# Side-chain preferences of an antibody against the DRBM domain of Drosophila Adar

The binder covers a surface formed by an exposed β-strand, neighbouring loops and the lysine-rich start of a helix. This surface belongs to the DRBM domain of the double-stranded RNA-specific editase Adar from Drosophila melanogaster. The binder is an antibody Fv, numbered sequentially along each chain.

Target sequence: QPKNTVAMLNELRHGLIYKLESQTGPVHAPLFTISVEVDGQKYLGQGRSKKVARIEAAATALRSFIQ

Starting design: VH: EVQLVESGGGLVQPGGSLRLSCAASGFTFSDFFMNWVRQAPGKGLEWVGEIKNKSNKYTTHYAESVKGRFTISRDDSKNSLYLQMNSLKTEDTAVYYCARLSDDNYWSDNPEYYESPWGQGTTVTVSS VL: DIVMTQTPLSLSVTPGQPASISCKSSQSLDYKDDPPELNWVLQKPGQSPQRLIYEASKRDSGVPDRFSGSGSGTDFTLKISRVEAEDVGVYYCMQDEQLATFGQGTKLEIK

Computed backbone of the complex, before any changes:
């Protein structure tokens, strides 16, 4: 199993803070938007659980490390 | 050191009003939702209400038993939380705590984001 | 509102013996792969409440490993493997998956 993006990003930067920015949609099927700030830049991810939204936010941030 | 210190409790007659304050220190107060929890003499803990942070527009929620009579507010520049209590009843007699309950809006490998501090409480007595 | 029901409401234990407290929620605290927002809080005599367990099973810093939490769905348990004199007080479960609600409390005493 590949390592999830939150774990990968933590190896590159410690002390990152993920923040719930919004919860939208119906009560039984919410859509979560979570941000992570890395080196002064905010990266967003969305998911149907808070865990998935964090994985997507970290994925977005990791793309910034690709030259 | 993380601290929450309540003040403003006292003796008040039914129908009266009282304003409680809570001074926070040792953490970034403006990041977190804040809560009031009370405990009547000899009874268990009862959640009173919450106020969210600025990014959640300072939205408040209240227990049904206090809705319409109590108002929670905060001043992030003063690291302070407030509880305005109006139309007080004898059943509002309790020790009132401010607390940072479990906050699932933040995730970090920094353990301070998983702290749940409680104040020492301030006593409100509503009696004729 | 989610109603939290604790059993027993009172518990008297010989020092060194185990204790177990049950907490049942009126609806499931499960949501996909997120951990349940179920907490255990202790109020020692004359003191403010302090959290012991969060996310059903995670111990707060400084909490002895004789305390353990478990459960999912609607059923949660706090166990103390060997009760000590300092463990006396009232134990509350509290959910904060929605607006926070507390159980009635379980008073732990030493026999």
């Amino acid at each position: 199993q590949p390592k999830n993006t939150v774990a990968m990003l933590n190896e590159l930067r410690h002390g990152l803070i993920y923040k719930l920015e919004s919860q939208t949609g119906p009560v039984h099927a919410p859509l979560f938007t979570i941000s992570v700030e890395v080196d002064g830049q905010k990266y967003l991810g969305q998911g149907r659980s808070k865990k998935v939204a964090r994985i997507e936010a970290a994925a977005t941030a990791l793309r910034s490390f690709i030259q | 050191e993380v601290q929450l210190v309540e003040s403003g409790g006292g003796l008040v007659q039914p129908g009266g009003s009282l304003r409680l304050s809570c001074a926070a220190s040792g953490f970034t107060f403006s990041d977190f939702f804040m809560n009031w929890v009370r405990q009547a003499p000899g009874k268990g803990l009862e959640w009173v209400g919450e106020i969210k942070n600025k990014s959640n527009k300072y939205t408040t929620h209240y227990a049904e038993s206090v809705k319409g009579r109590f108002t929670i507010s905060r001043d992030d520049s003063k690291n302070s939380l407030y509880l305005q209590m109006n139309s007080l009843k004898t059943e509002d007699t309790a020790v009132y705590y401010c607390a940072r309950l479990s906050d699932d809006n933040y995730w970090s490998d920094n353990p301070e984001y998983y702290e749940s501090p409680w104040g020492q409480g301030t006593t409100v007595t509503v009696s004729s | 509102d989610i109603v939290m029901t604790q059993t027993p409401l009172s518990l008297s234990v010989t020092p060194g013996q185990p204790a177990s407290i049950s907490c049942k929620s009126s609806q499931s605290l499960d949501y996909k792969d997120d951990p349940p927002e179920l907490n255990w809080v202790l109020q020692k005599p004359g003191q403010s409440p302090q959290r012991l367990i969060y996310e059903a099973s995670k111990r707060d810093s400084g909490v002895p490993d004789r305390f353990s939490g478990s459960g999912s769905g609607t059923d949660f348990t706090l166990k103390i493997s060997r009760v000590e004199a300092e463990d006396v007080g009232v134990y509350y479960c509290m959910q904060d998956e929605q607006l926070a609600t507390f159980g009635q409390g379980t008073k732990l005493e030493i026999k």

Every structure and binding outcome described here is predicted by computation, and none is measured.

In the starting design, heavy-chain N105 and W107 of CDR-H3 pair their backbones with target strand residues L20 and Y18, while heavy-chain D104 forms a salt bridge with target K50. Light-chain Y31 to D34, in CDR-L1, cover target R48 to K51, where a loop enters the helix.

## Candidate 1

The variant with heavy-chain D109N and light-chain D33F and D34T, set against the starting design, is predicted to be a far weaker binder. Originally, heavy-chain D109 hydrogen-bonds to the backbone of target G15, light-chain D33 to target S49, and light-chain D34 to the backbone of target K50 and K51. The variant cannot be placed reliably. Aspartates suit the positively charged start of a helix, so their removal may matter, although no mutation is isolated.

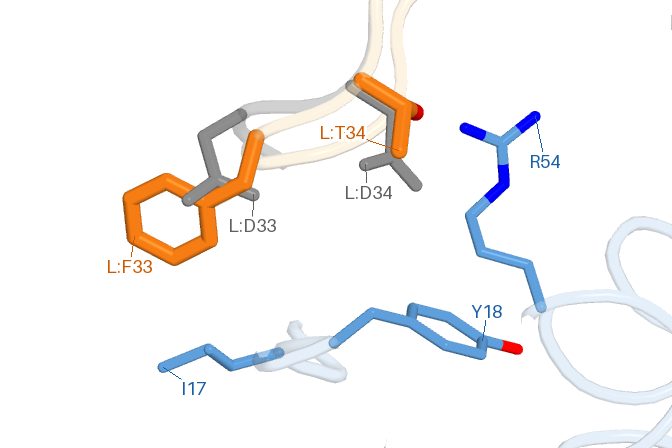
Light-chain D33F and D34T, with the old binder laid onto the new pose, showing old side chains in gray, new ones in orange and target I17, Y18 and R54 in blue. Throughout, dashed lines are the polar contacts of just the one model drawn; the description keeps to bonds found in a majority of the models.

## Candidate 2

Predicted engagement of the target by the light-chain E97G variant is essentially unchanged. Neither residue makes a lasting target contact from this CDR-L3 position. Light-chain E37 gains a salt bridge with target K50, while CDR-H3 loses some packing against target I17 and L20. The starting design is kept.

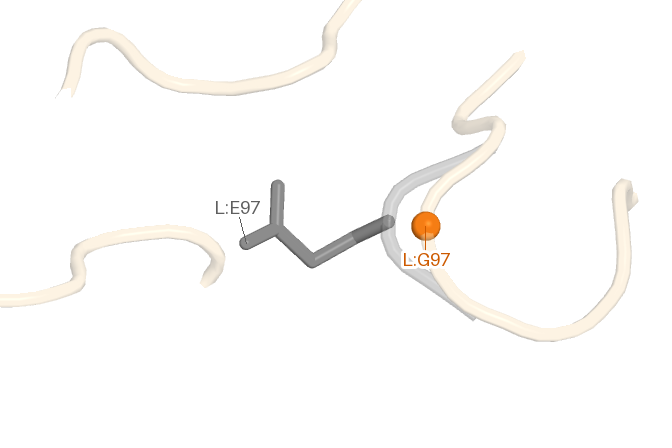
Light-chain E97G, with no target residue near enough to draw.

## Candidate 3

If heavy-chain F33S and D109E and light-chain Y31D are made, the binder is expected to bind about equally well. Heavy-chain position 33 stays out of contact, and position 109 moves its hydrogen bond from target G15 to N10. Light-chain position 31 loses its hold on target P30, F32, R48 and S49. New salt bridges, from heavy-chain D31 to target K19 and light-chain D34 to target R54, may compensate. The mutations are not retained.

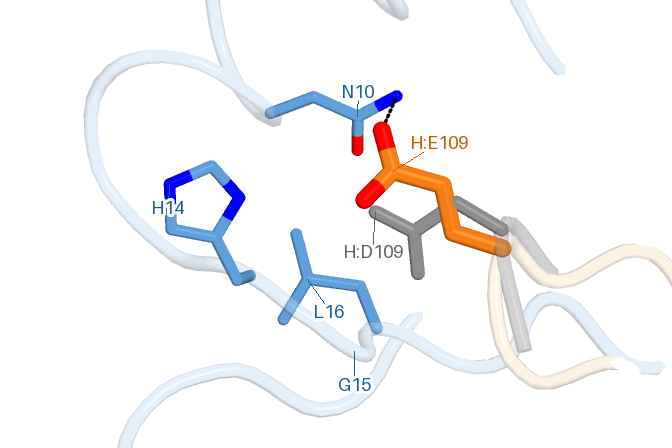
Heavy-chain D109E beside target N10, H14, G15 and L16.

## Candidate 4

The heavy-chain W107S mutation is roughly neutral with respect to predicted affinity. Besides its backbone pairing, the tryptophan lies against target Y18, L20, I34, K50 and R54, whereas serine only hydrogen-bonds to the backbone of target L16. The binder shifts, bringing heavy-chain D31 and F33 onto target K19 and L20, which may offset the loss. Tryptophan is kept.

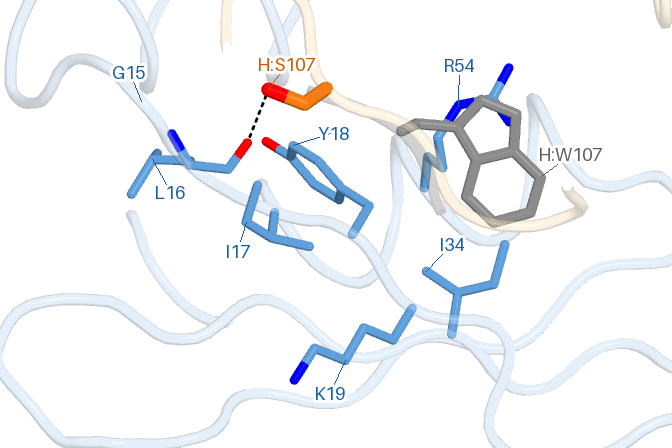
Heavy-chain W107S with target G15 to K19, I34 and R54.

## Candidate 5

Modelled binding by the heavy-chain N56M variant resembles that of the best design so far. The CDR-H2 asparagine has no stable contact, whereas the longer methionine reaches target L20 and S22, and heavy-chain S55 gains a hydrogen bond to target E21. The added contact brings no evident benefit, and the starting design stands.

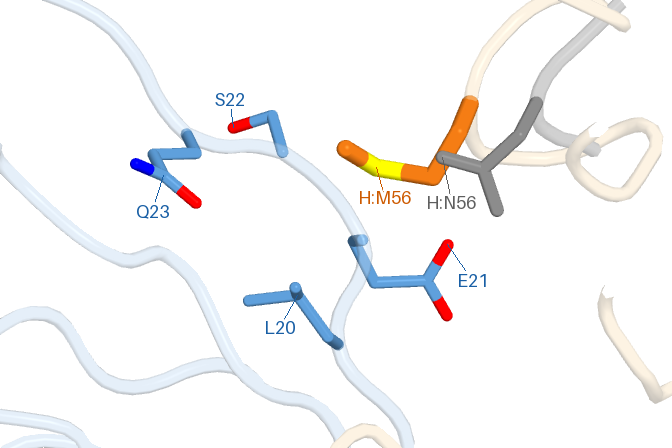
Heavy-chain N56M beside target L20 to Q23.

## Candidate 6

With heavy-chain N105L and S108F and light-chain D33Y introduced, predicted affinity falls steeply. The original residues hydrogen-bond to target L20, L16 and S49, respectively, and the variant yields no dependable complex. Bulkier side chains may fit poorly at these close polar contacts, but their effects cannot be separated.

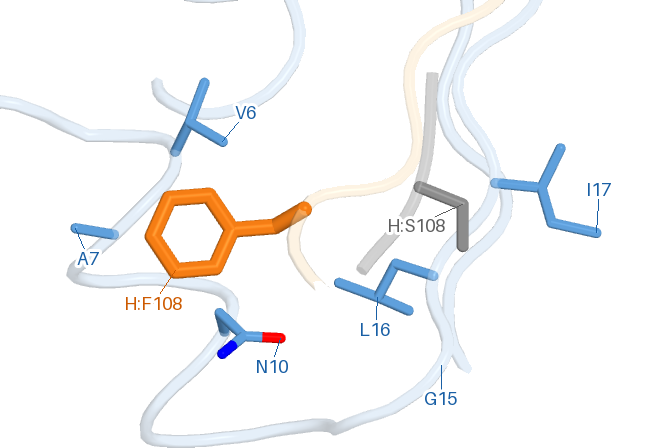
Heavy-chain S108F with target V6, A7, N10 and G15 to I17.

## Candidate 7

The heavy-chain W107E variant, set against the best design so far, is a far weaker binder in the prediction. No trustworthy binding mode replaces the tryptophan's packing between the target's strand and helix. Since serine is tolerated, lost bulk alone seems an insufficient reason. A carboxylate may be costly to bury near target Y18, L20 and I34, despite the basic residues nearby.

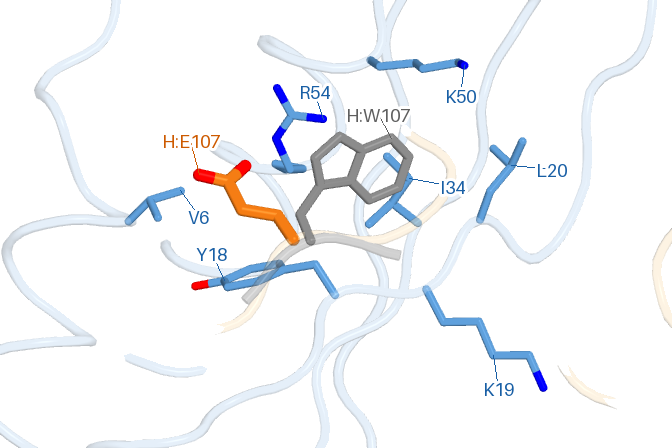
Heavy-chain W107E with target Y18, L20, I34, K50 and R54.

## Candidate 8

Computed engagement of the target by the heavy-chain N105D variant probably wanes. Aspartate preserves both the backbone pairing and the packing with target L20, so the contacts do not explain a decline. The starting design remains the best so far.

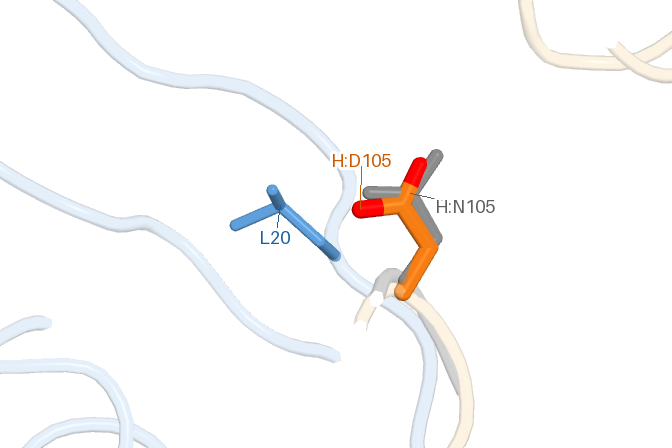
Heavy-chain N105D beside target L20.

## Candidate 9

If heavy-chain N53S, N56M and Y106I are made, the binder is predicted to bind far better. Heavy-chain position 53 remains out of contact, M56 now lies along target L20, E21 and S22, and I106 takes over the tyrosine's packing against target I17 and K19. Heavy-chain D31 gains a salt bridge with target K19, and heavy-chain S55 a hydrogen bond to the backbone of target L20.

Isoleucine is β-branched and favors an extended backbone, so it may support the strand pairing on either side of it, though this candidate alone cannot assign credit. All three mutations are carried forward.

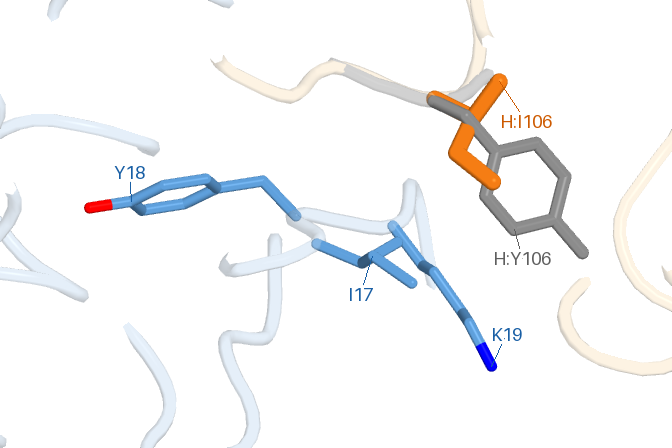
Heavy-chain Y106I beside target I17, Y18 and K19.

## Candidate 10

The heavy-chain I106Y mutation greatly reduces predicted affinity relative to candidate 9. Where isoleucine rests against target I17 and K19, the restored tyrosine only grazes target Y18, and heavy-chain W107 loses contact with target L20. This reversal isolates I106 as important in the present background, plausibly because a compact side chain lets the loop sit closer to the strand.

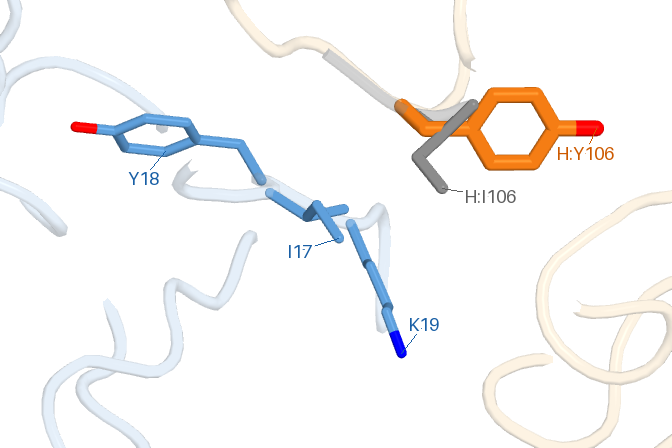
Heavy-chain I106Y beside target I17, Y18 and K19.

## Candidate 11

Predicted binding by the heavy-chain N105M variant trails that of the best design so far. Methionine retains the contacts with target L20 and also reaches target K50. However, heavy-chain D104 loses its salt bridge and hydrogen bond to that lysine, and heavy-chain I106 leaves target I17. Taken with the aspartate result, this suggests that a small, neutral side chain fits best here.

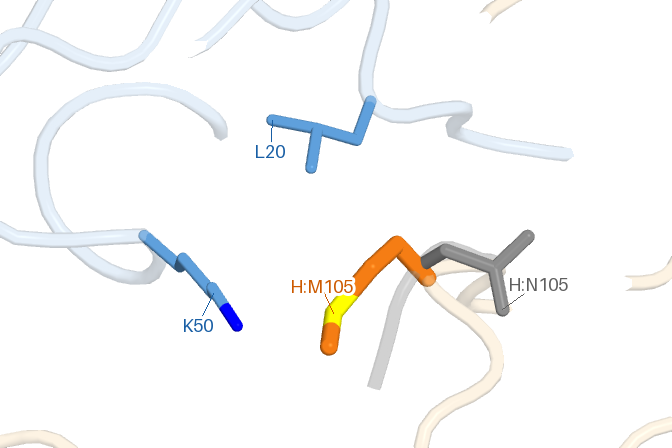
Heavy-chain N105M with target L20 and K50.

## Candidate 12

With heavy-chain M56N and W107M and light-chain D34W introduced, computed affinity falls sharply. The replaced residues contact, respectively, target L20 to S22, the patch around target Y18 and I34, and the start of the target helix. No reliable arrangement emerges for the variant, so the loss cannot be traced to one site.

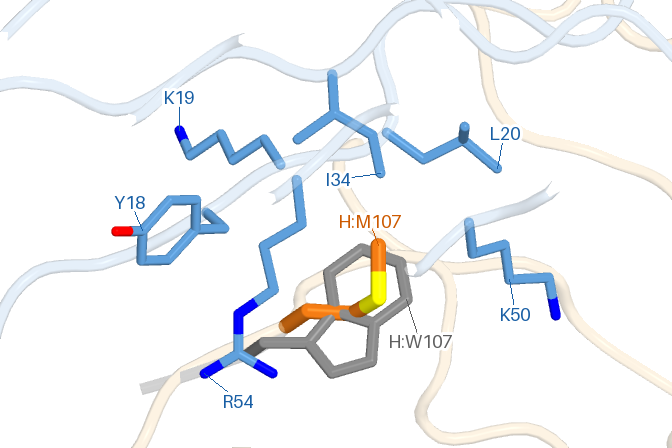
Heavy-chain W107M with target Y18 to L20, I34, K50 and R54.

## Candidate 13

The light-chain A56V, D96A and Q98R variant, set against candidate 9, is predicted to be a slightly stronger binder. Light-chain positions 56 and 96 have no persistent target contact before or after. In CDR-L3, the longer R98 reaches target loop residue V27, which glutamine does not. That contact may contribute, but it is not tested alone. All three mutations are carried forward.

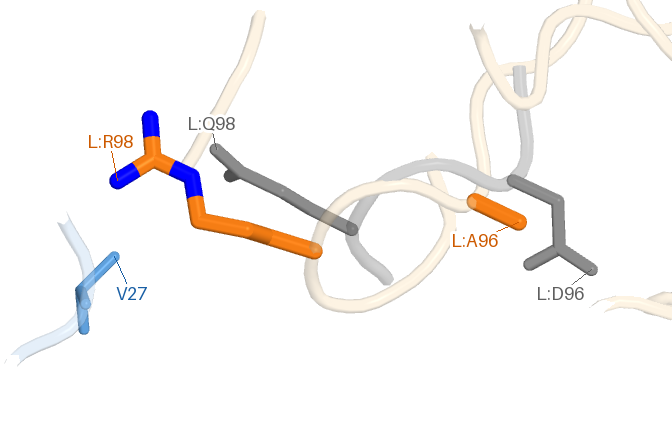
Light-chain Q98R and D96A with target V27.

## Candidate 14

Modelled engagement by the variant with heavy-chain M56N and light-chain A96D and R98Q stays about the same. Heavy-chain N56 exchanges the methionine's packing for a hydrogen bond to the backbone of target L20, a bond that heavy-chain S55 loses. Light-chain position 96 remains out of contact, and position 98 releases target V27. Neither the methionine nor the arginine appears essential, but candidate 13 remains the best design so far.

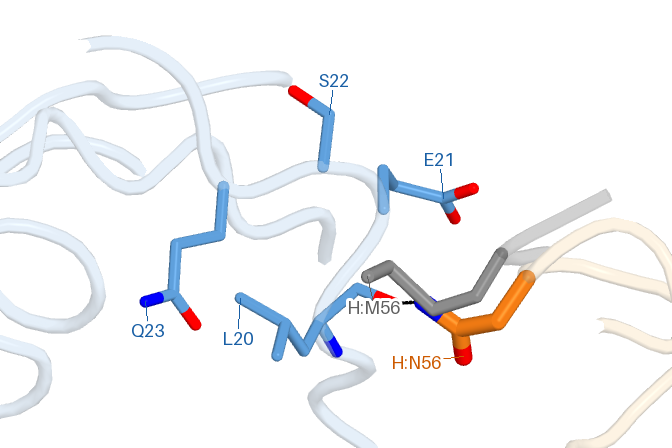
Heavy-chain M56N beside target L20 to Q23.

## Candidate 15

If heavy-chain D109S and Y113W and light-chain Y31T are made, the binder is expected to bind far worse. Heavy-chain S109 hydrogen-bonds to target N10 and L16, which the aspartate only brushes, and heavy-chain W113 keeps the contact with target I17. Light-chain T31 gives up target P30, R48 and S49, while heavy-chain W107 loses target L20 and I34. These losses may together outweigh the new bonds, although candidate 3 tolerates losing the same light-chain tyrosine.

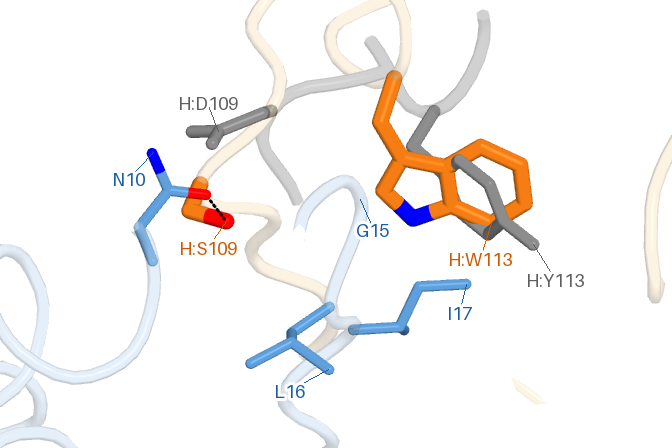
Heavy-chain D109S and Y113W with target N10 and G15 to I17.

## Candidate 16

The heavy-chain D103T mutation enhances predicted affinity for the target. Neither side chain makes a sustained target contact, so the contacts offer no explanation. Threonine might favor the bound shape of CDR-H3 or relieve repulsion with the adjacent heavy-chain D104. The mutation is carried forward.

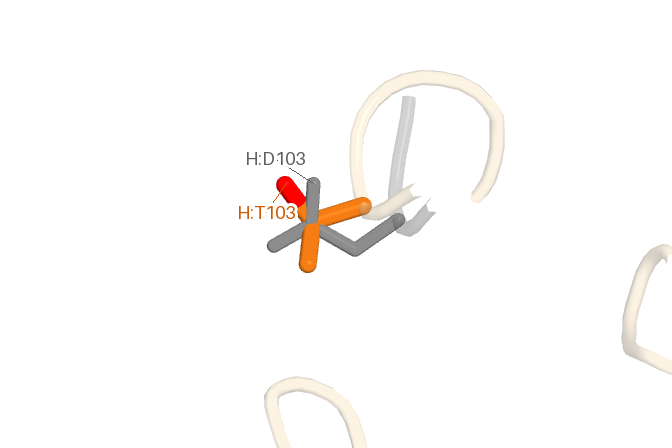
Heavy-chain D103T, with no target residue near enough to draw.

## Candidate 17

Predicted binding by the variant with heavy-chain M56W and W107Q and light-chain K32W trails far behind that of candidate 16. The original heavy-chain residues lie against the target strand, and light-chain K32 against target R48 and S49. The variant's placement is too uncertain to assign contacts. Crowding by the new tryptophans and loss of the central one are both possible causes.

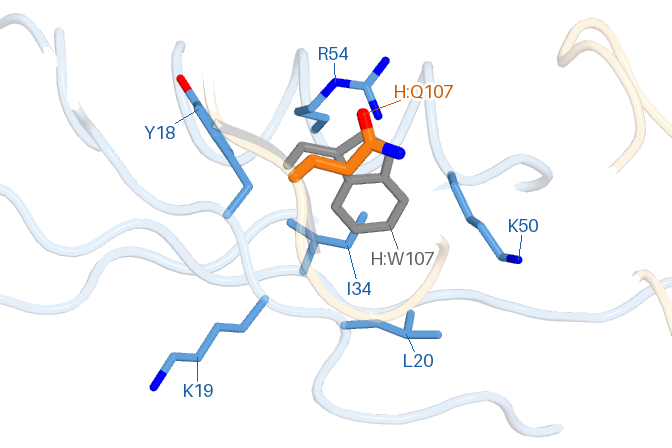
Heavy-chain W107Q with target Y18 to L20, I34, K50 and R54.

## Candidate 18

With heavy-chain M56S and light-chain D33F and D34T introduced, predicted affinity falls greatly. The mutations remove the methionine along target L20 to S22 and the aspartates bonded to target S49 to K51, and no credible complex results. Candidate 1 shares the light-chain pair and fares similarly, which implicates that pair without distinguishing its members.

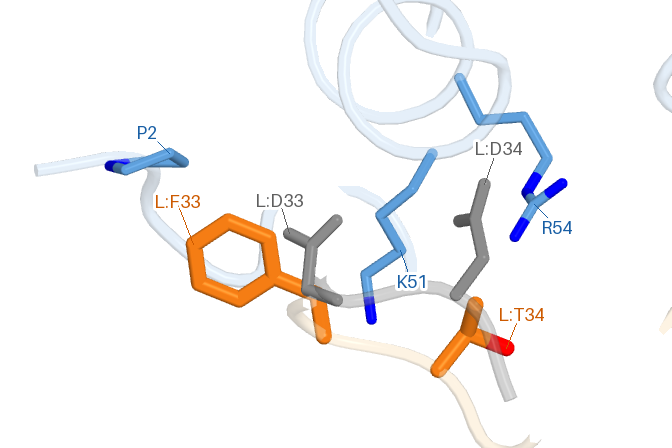
Light-chain D33F and D34T, with the old binder laid onto the new pose and target P2, K51 and R54 drawn.

## The final design and the target's preferences

The best design overall is candidate 16, which has a confidently modelled interface and is predicted to bind far better than the starting design. It carries heavy-chain N53S, N56M, D103T and Y106I and light-chain A56V, D96A and Q98R.

Final design: VH: EVQLVESGGGLVQPGGSLRLSCAASGFTFSDFFMNWVRQAPGKGLEWVGEIKSKSMKYTTHYAESVKGRFTISRDDSKNSLYLQMNSLKTEDTAVYYCARLSTDNIWSDNPEYYESPWGQGTTVTVSS VL: DIVMTQTPLSLSVTPGQPASISCKSSQSLDYKDDPPELNWVLQKPGQSPQRLIYEVSKRDSGVPDRFSGSGSGTDFTLKISRVEAEDVGVYYCMQAERLATFGQGTKLEIK

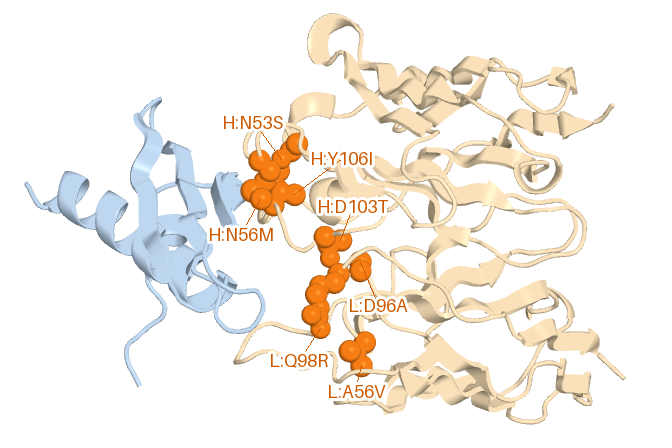
The whole final complex, with the target in pale blue, the binder in pale orange and side chains that differ from the start as orange spheres.

The predictions favor a CDR-H3 that pairs its backbone with target Y18 and L20. On the heavy chain, they prefer small, neutral asparagine at 105, compact, hydrophobic isoleucine at 106, and threonine over aspartate at the non-contacting position 103. Heavy-chain W107 spans the target's strand and helix, although serine is tolerated with a shifted binding mode. At the periphery, heavy-chain position 56 accepts methionine or asparagine.

Around the target's lysines, the favored designs present acidic side chains: heavy-chain D31 at target K19, heavy-chain D104 at target K50, and light-chain D33 and D34 at the start of the helix. The predictions argue against replacing both light-chain aspartates, and against heavy-chain glutamate at 107, tyrosine at 106, and methionine or probably aspartate at 105. Combinations that put new aromatic residues at light-chain positions 32 to 34 are also consistently disfavored.